The target is CcbP, annotated as an Anabaena-type calcium binding protein, from Sulfurovum sp. bin170.

Target sequence: MSNQSRKDRIEDEVIVDCYDEEEVSTAWFYYLAENMTMPFNARIVGDRRVGSLEIGDIVEVIDVVTSLGNCRNYKAIVEVKKGETLFEIPLERIVSIDANEETYEMVEDWRYWCERF

Starting minibinder sequence: RRQREIMEIVRQMYEEFRENPDLLEEYIQNFDEFLSKYFPGIKPKTNQIILYLIKERIERDKAAQ

Modelled complex:
């Protein structure tokens, strides 16, 4: 999906009619928490490791969580599993391996949003 | 669509709880009843977090006054 198409998708599907930062944050949380199909396998990406998770590591994404205490600056956090160990990591630090098509697009929506600021 | 409808409900809840703080406490105490009334079909965990976000917003708005 092109960057303009992804921008249009976010504005029309995720944050439609949102007027402030709190509404944008709640909209993102609802969108991700209610519509993603879990679990799915994913790969750690980025320019540095995430705690003890290395870039390229394969994890199982099992839940959407949120950091409580900031209603204006939503940070999408997911619970992932590597072996028997659980981690909470930023959603933008993964790329889906085998999520269904809708969930894949939602992860990419969030990753795009994070690049824009 | 469903995203827009949900956000309208969240907005209405925010305004209602801001004007009537005791309703927020009643919602918390009768969570299952209020969940089915306001957000049929939403996961209970998702609603709990949305409610917490609304409460946090109300507290933040009070502190800014």
């Amino acid at each position: 999906m092109s960057n303009q198409s992804r921008k249009d998708r976010i504005e029309d599907e995720v944050i439609v009619d949102c007027y402030d930062e709190e509404e944008v944050s709640t909209a993102w949380f609802y969108y991700l928490a209610e519509n993603m199909t879990m679990p799915f396998n994913a790969r750690i990406v980025g320019d540095r490791r995430v705690g003890s998770l290395e870039i390229g590591d394969i994890v199982e994404v099992i839940d959407v969580v949120t950091s409580l205490g900031n209603c204006r600056n939503y940070k999408a956090i997911v619970e992932v599993k590597k072996g028997e160990t659980l981690f909470e990591i930023p959603l933008e630090r993964i790329v889906s391996i085998d999520a269904n098509e809708e969930t894949y697009e939602m992860v990419e929506d969030w990753r795009y949003w994070c690049e824009r600021f | 669509r469903r995203q827009r409808e949900i956000m309208e409900i969240v907005r209405q809840m925010y305004e209602e709880f801001r004007e009537n703080p005791d309703l927020l406490e009643e919602y918390i105490q009768n969570f299952d009843e209020f969940l089915s009334k306001y957000f049929p079909g939403i996961k209970p965990k998702t609603n709990q977090i949305i409610l917490y976000l609304i409460k946090e917003r109300i507290e933040r708005d009070k502190a800014a006054q």

Every structure and binding outcome here comes from computation, and none has been measured.

Basically, L53M pushes predicted binding upward. Position 53 sits on the binder's fourth helix, where leucine touches only the target's C71. Methionine keeps that contact and also reaches S25, T26 and F29 on a target helix. Its longer, unbranched side chain probably settles into space that leucine leaves empty. This variant becomes the parent sequence, the design on which further edits are made.

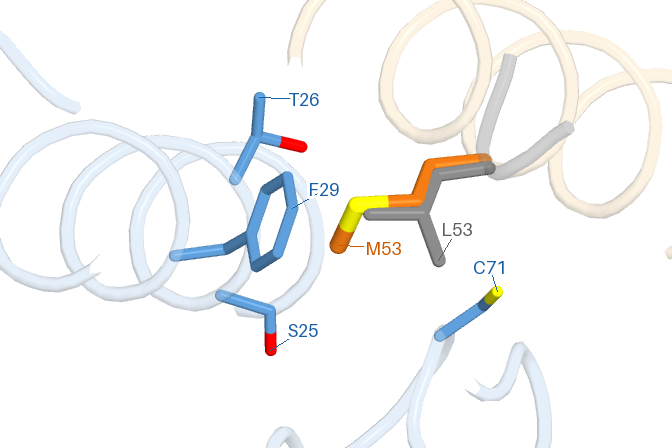
L53M beside target residues S25, T26, F29 and C71, with the old side chain in gray, the new one in orange and the target's residues in blue. Dashes in these pictures mark polar contacts in a single prediction; the text counts only contacts that most of the models share.

Flag on I49M: possibly no effect on predicted affinity. One helical turn from M53, the binder's isoleucine rests against the target's F29, T66 and L68. Methionine holds on to all of them and adds S67, while the binder's T46 picks up the target's Y30. A longer list of neighbors evidently need not mean a better design, and the parent sequence keeps I49.

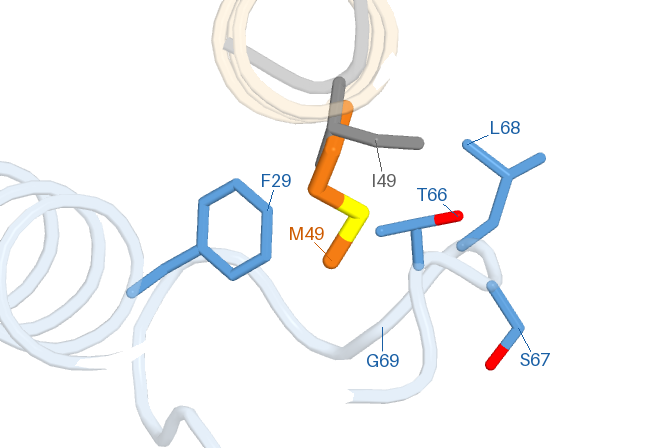
I49M with target residues F29, T66, S67, L68 and G69.

The Q3N variant's modelled grip on the target is no tighter or looser than before. Q3, near the start of the binder's first helix, hydrogen bonds to the target's backbone at V14 and A27 and lies against V14 and Y30. Asparagine offers the same amide group on a shorter side chain and reproduces these contacts, which likely explains the tie. Q3 stays.

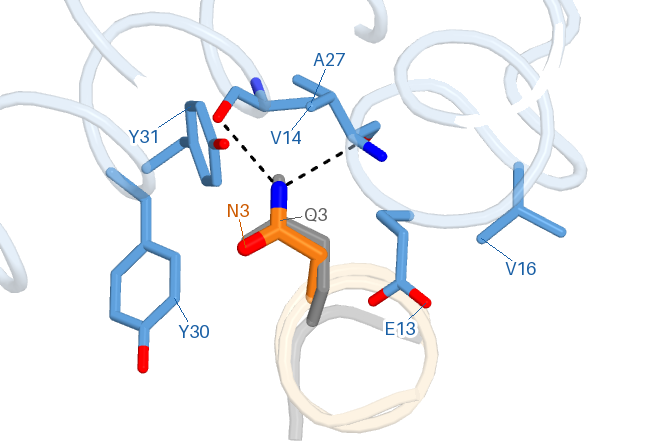
Q3N among target residues E13, V14, V16, A27, Y30 and Y31.

Changing Q3S and R4I together seems to hurt predicted binding badly. The binder no longer has a reliable placement on the target, so there are no new contacts to read. Serine removes the amide that bonds to the target's backbone, and isoleucine removes an arginine that leans on the target's V16 and forms a salt bridge with D17. Either loss could matter, and this variant cannot separate them. Both edits are dropped.

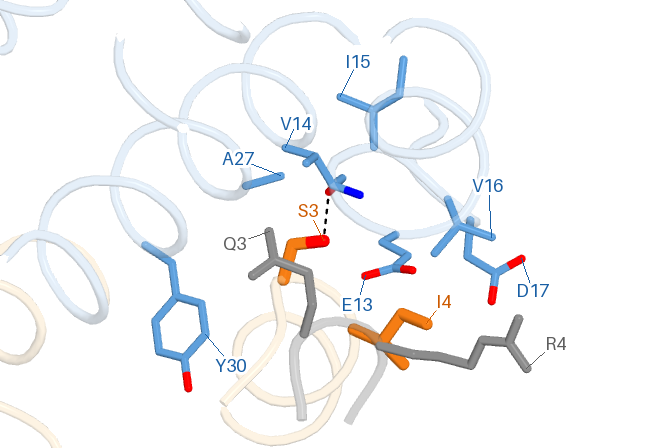
Q3S and R4I near target residues E13, V14, I15, V16, D17, A27 and Y30.

With R4L, the binder likely ranks alongside the parent sequence in predicted affinity. Leucine gives up the salt bridge to the target's D17 but still touches both V16 and D17. Elsewhere, the binder's E56 gains contact with the target's G69, and its K45 loses T66. The positive charge at position 4 therefore looks dispensable. That casts some suspicion on Q3S in the previous variant, although isoleucine branches closer to the backbone than leucine and may be a poorer fit. The parent sequence retains R4.

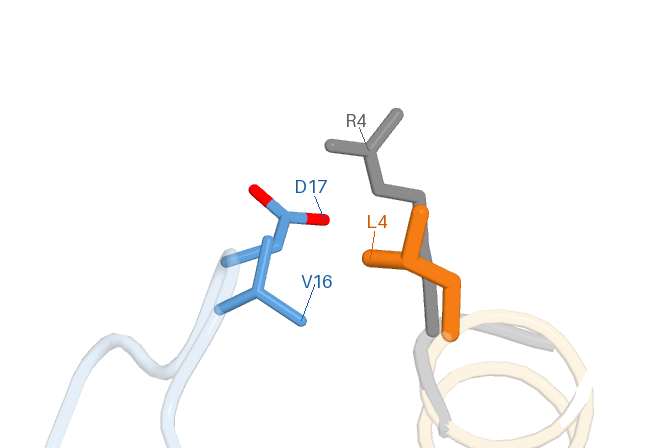
R4L next to target residues V16 and D17.

Checked I49S in silico; it looks like a wash. Serine still touches the target's F29 but loses isoleucine's packing against T66 and L68, and the binder's I50 slips off the target's Y30. In exchange, the new hydroxyl hydrogen bonds to the backbone of T66. The polar gain plausibly offsets the lost nonpolar surface. The edit is not carried forward.

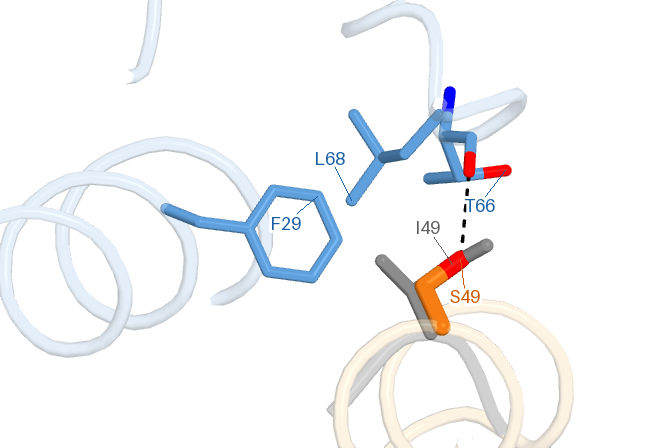
I49S with target residues F29, T66 and L68.

Basically, K45M plus E56F pushes predicted binding downward. Both positions are on the binder's fourth helix. K45 forms a salt bridge with the target's D63 and touches T66, whereas methionine only grazes E34. E56 lies against the target's C71, whereas phenylalanine sits by the charged E22 and R72.

The binder's R57 gains a salt bridge to the target's E23, but its I42 and I50 lose the target's Y30, and M53 loses S25. Swapping charged side chains for greasy ones may suit these polar surroundings poorly, though the blame cannot be assigned to either edit alone. Neither is kept.

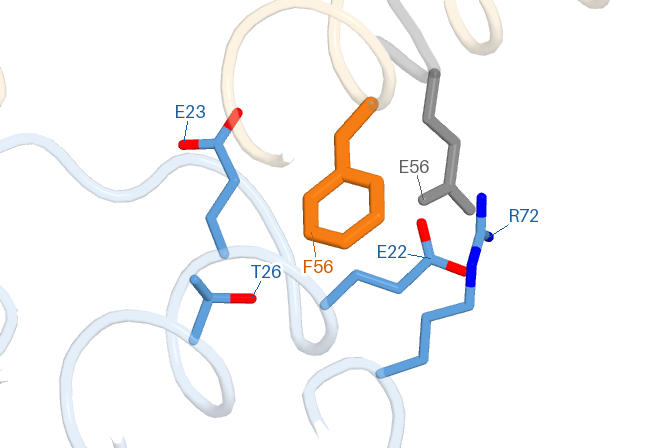
E56F with target residues E22, E23, T26 and R72, shown with the old binder laid onto the new pose.

Flag on I6E: possible loss of predicted affinity. Position 6, on the binder's first helix, lies against the target's Y30 with either side chain. Glutamate, however, brings a negative charge to an aromatic ring on an already acidic target, and it probably pays for being partly shielded from water. The binder's Q3 gains the target's Y31, while its M7 loses E23 and its K45 loses T66. The parent sequence is unchanged.

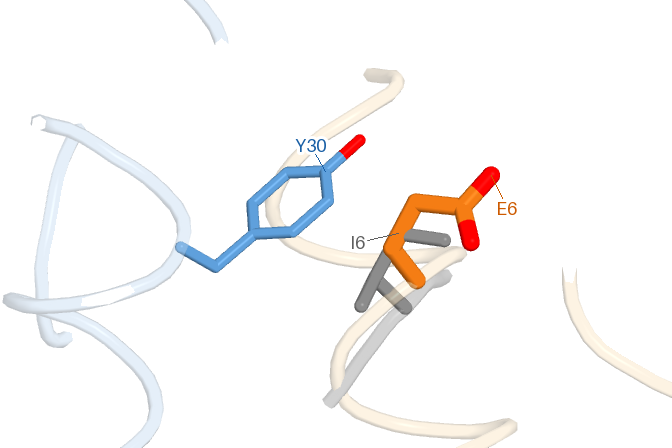
I6E beside the target's Y30.

The R11P variant's computed grip on the target is far looser than before. In the parent sequence, the binder's R11 hydrogen bonds to the backbone of the target's D17, rests on Y19 and forms a salt bridge with E23. With proline, no trustworthy bound arrangement emerges. Proline can replace none of arginine's polar interactions, and it also tends to break a helix when placed in the middle of one. The result could reflect lost contacts, a distorted first helix or both. R11 remains.

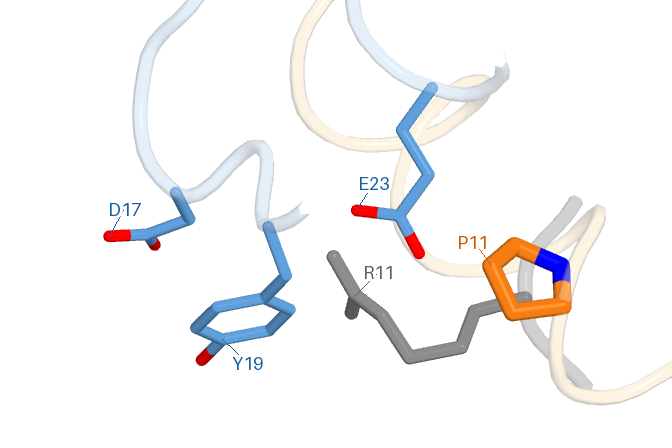
R11P near target residues D17, Y19 and E23, with the variant laid onto the earlier design's pose.

The R57Q change seems to hurt predicted binding. From the binder's fourth helix, R57 forms a salt bridge with the target's D20 and lies along E22. Glutamine keeps the E22 contact but has no charge to offer D20, and the neighboring binder residue E56 loses the target's C71. This acidic patch appears to prefer a positive partner over a merely polar one, so the edit is set aside.

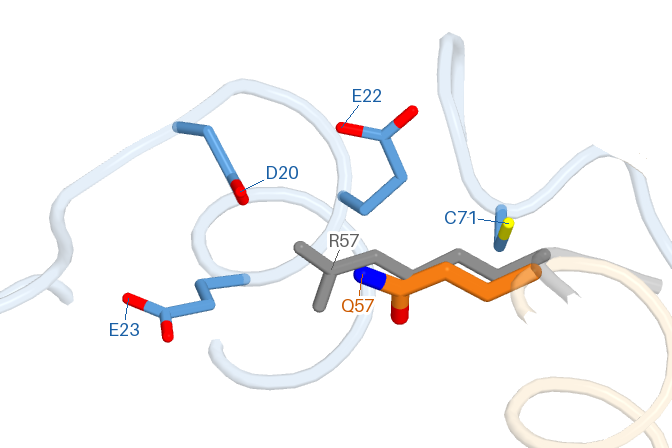
R57Q with target residues D20, E22, E23 and C71.

With Q3L and R11I, the binder likely ranks far below the parent sequence in predicted affinity. Once again, the complex cannot be modelled with confidence. Both original side chains hydrogen bond to the target's backbone, Q3 at V14 and A27 and R11 at D17, and R11 also pairs with the target's E23. Leucine and isoleucine side chains can do none of this. The result fits the idea that polar anchors position the first helix, without showing which matters more. Both edits are discarded.

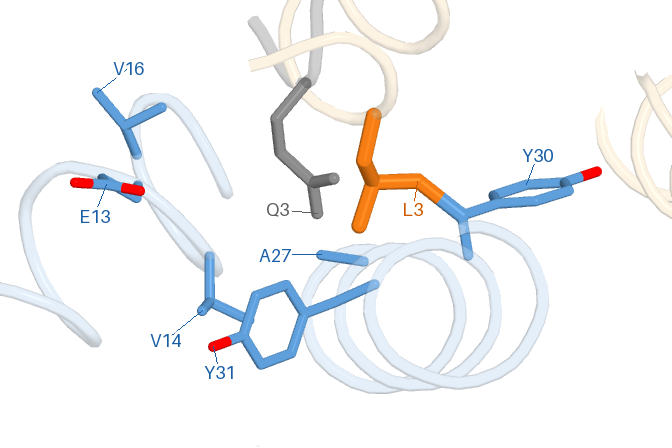
Q3L among target residues E13, V14, V16, A27, Y30 and Y31.

Checked T46V in silico; it looks like an upgrade. On the binder's fourth helix, T46 touches the target's F29 and E34 and hydrogen bonds to E34. Valine has nearly the same shape, with a methyl in place of the hydroxyl. It gives up that bond, keeps the packing and adds the target's A33, while the binder's K43 gains a hydrogen bond to the backbone of E34. A spot between F29 and A33 probably rewards nonpolar surface more than it does a hydroxyl. V46 joins the parent sequence.

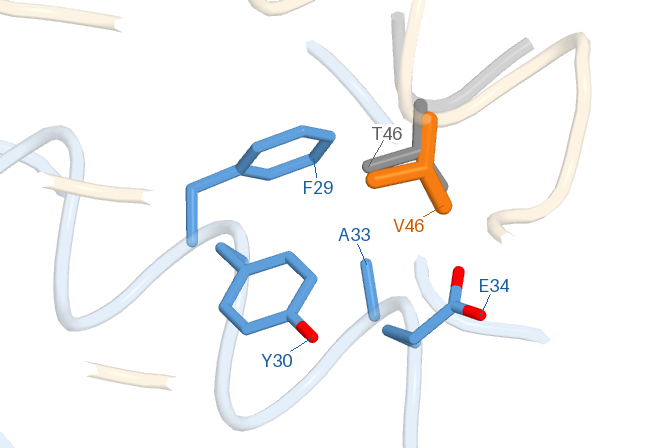
T46V with target residues F29, Y30, A33 and E34.

Basically, I6V nudges the binder toward stronger predicted binding, a plain improvement. Valine sits against the target's Y30 just as isoleucine does, and the only other difference is that the binder's K43 loses a hydrogen bond to the backbone of the target's A33. These contacts do not explain the gain. Taken with I6E, it suggests that the position suits a compact, uncharged side chain. V6 is carried forward.

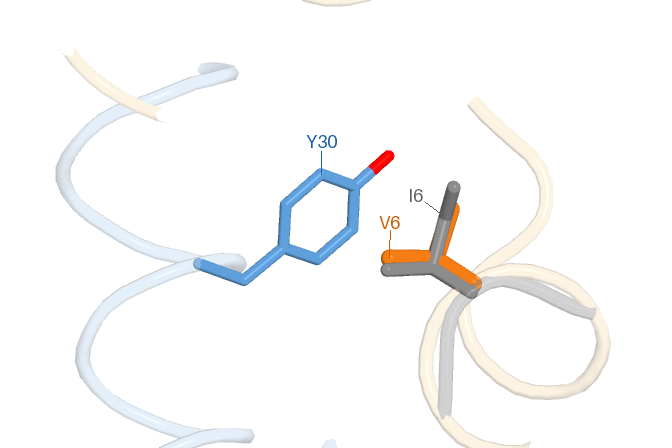
I6V beside the target's Y30.

Flag on I49T: possible gain in predicted affinity. In the current parent sequence, the binder's I49 touches the target's F29 and T66. Threonine contacts F29 and L68 and hydrogen bonds to the backbone of T66. The binder's M53 also picks up the target's S25 and L68, and K43 recovers its bond to the backbone of A33.

Methionine offered bulk without a hydroxyl here, and serine a hydroxyl with little bulk, and each only tied. Threonine may succeed by supplying both a hydroxyl and a methyl, although those earlier edits were made on a different parent sequence. T49 is adopted.

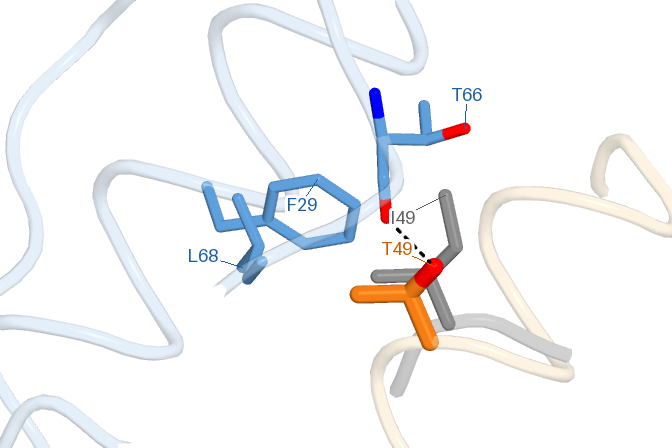
I49T with target residues F29, T66 and L68.

The I42V variant's modelled grip on the target is about the same as before. Position 42 lies in a binder loop ahead of the fourth helix, where isoleucine touches the target's E34. Valine keeps E34 and also meets Y30, while the binder's K43 loses its bond to the target's A33 backbone. A slightly smaller branched side chain appears to serve equally well, and the parent sequence keeps I42.

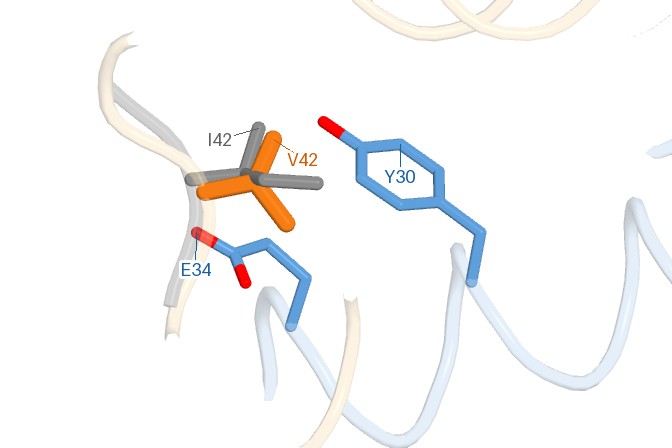
I42V next to target residues Y30 and E34.

The R57D change seems to hurt predicted binding severely. The salt bridge to the target's D20 disappears, and aspartate puts a negative charge beside the target's E22. The binder's D61 now sits near E22 as well, and its M53 loses the target's L68; a new contact between the binder's R11 and the target's E23 does not make up for this. Neutralizing position 57 was costly and reversing its charge is very costly, as expected if attraction gives way to repulsion. R57 stays.

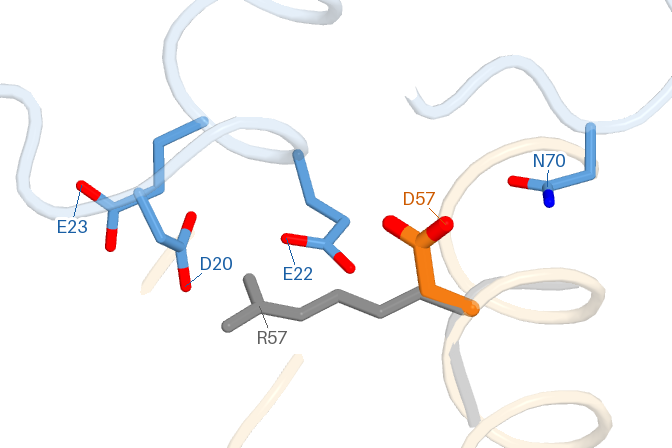
R57D with target residues D20, E22, E23 and N70.

With I42A, the binder likely ranks below the parent sequence in predicted affinity. Alanine hardly reaches the target's E34, which isoleucine rests against. Around the target's Y30, the binder's V46 gains contact and its Q3 loses it. Since valine is tolerated, this loop position seems to need more bulk than a lone methyl provides. The edit is dropped.

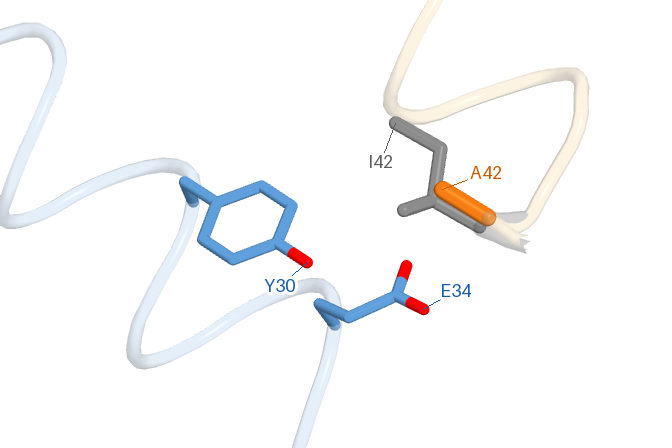
I42A next to target residues Y30 and E34.

Checked M7A with V10I in silico; the pair looks like an upgrade. Both are on the binder's first helix. M7 stretches across the target's E23, T26 and A27, whereas alanine contacts the target's loop at D17 and C18. Position 10 touches the target's T26 with either side chain. The binder's V6 gains the target's A27 and its F39 gains Y30, while R4 loses its salt bridge to D17.

Shrinking one side chain and enlarging another a turn away may let the helix seat more snugly, but neither edit is tested alone, so the credit belongs to the pair. Both are kept.

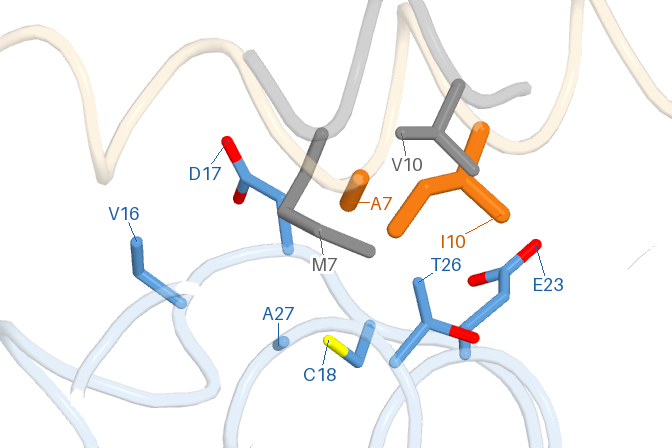
M7A and V10I with target residues V16, D17, C18, E23, T26 and A27.

The best design overall carries I6V, M7A, V10I, T46V, I49T and L53M. It is predicted to bind far better than the starting design, and its interface is modelled with confidence.

Final sequence: RRQREVAEIIRQMYEEFRENPDLLEEYIQNFDEFLSKYFPGIKPKVNQTILYMIKERIERDKAAQ

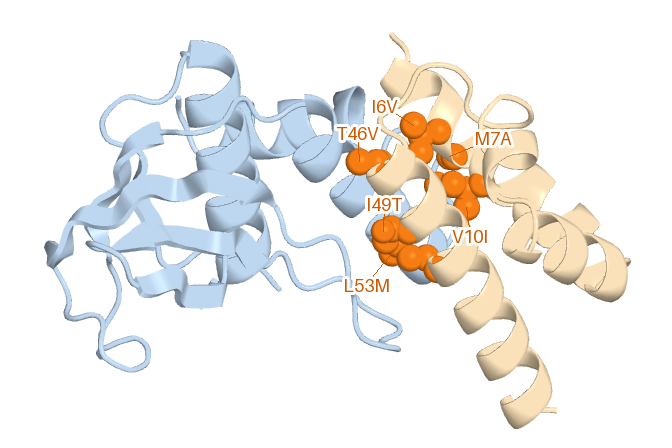
The whole final complex, with the target in pale blue, the binder in pale orange and the side chains that differ from the start as orange spheres.

The predictions favor a binder that covers the target's helical face at T26, A27, F29, Y30 and A33 with well-fitted nonpolar side chains. That means valine at binder positions 6 and 46, methionine at 53, and the pairing of A7 with I10, alongside the untested I50. Loop position 42 does well with isoleucine or valine. At position 49, threonine is preferred, touching the target's F29 and L68 while bonding to the backbone of T66.

Around that core, the predictions favor polar anchors: an amide at binder position 3 for the target's V14 and A27 backbone, arginine at 11 for D17 and E23, and arginine at 57 for the acidic patch at D20 and E22. The charge at binder position 4 appears optional. They disfavor acidic side chains at 6 and 57, neutral glutamine at 57, proline at 11 and alanine at 42, as well as the paired replacements Q3S with R4I, Q3L with R11I, and K45M with E56F.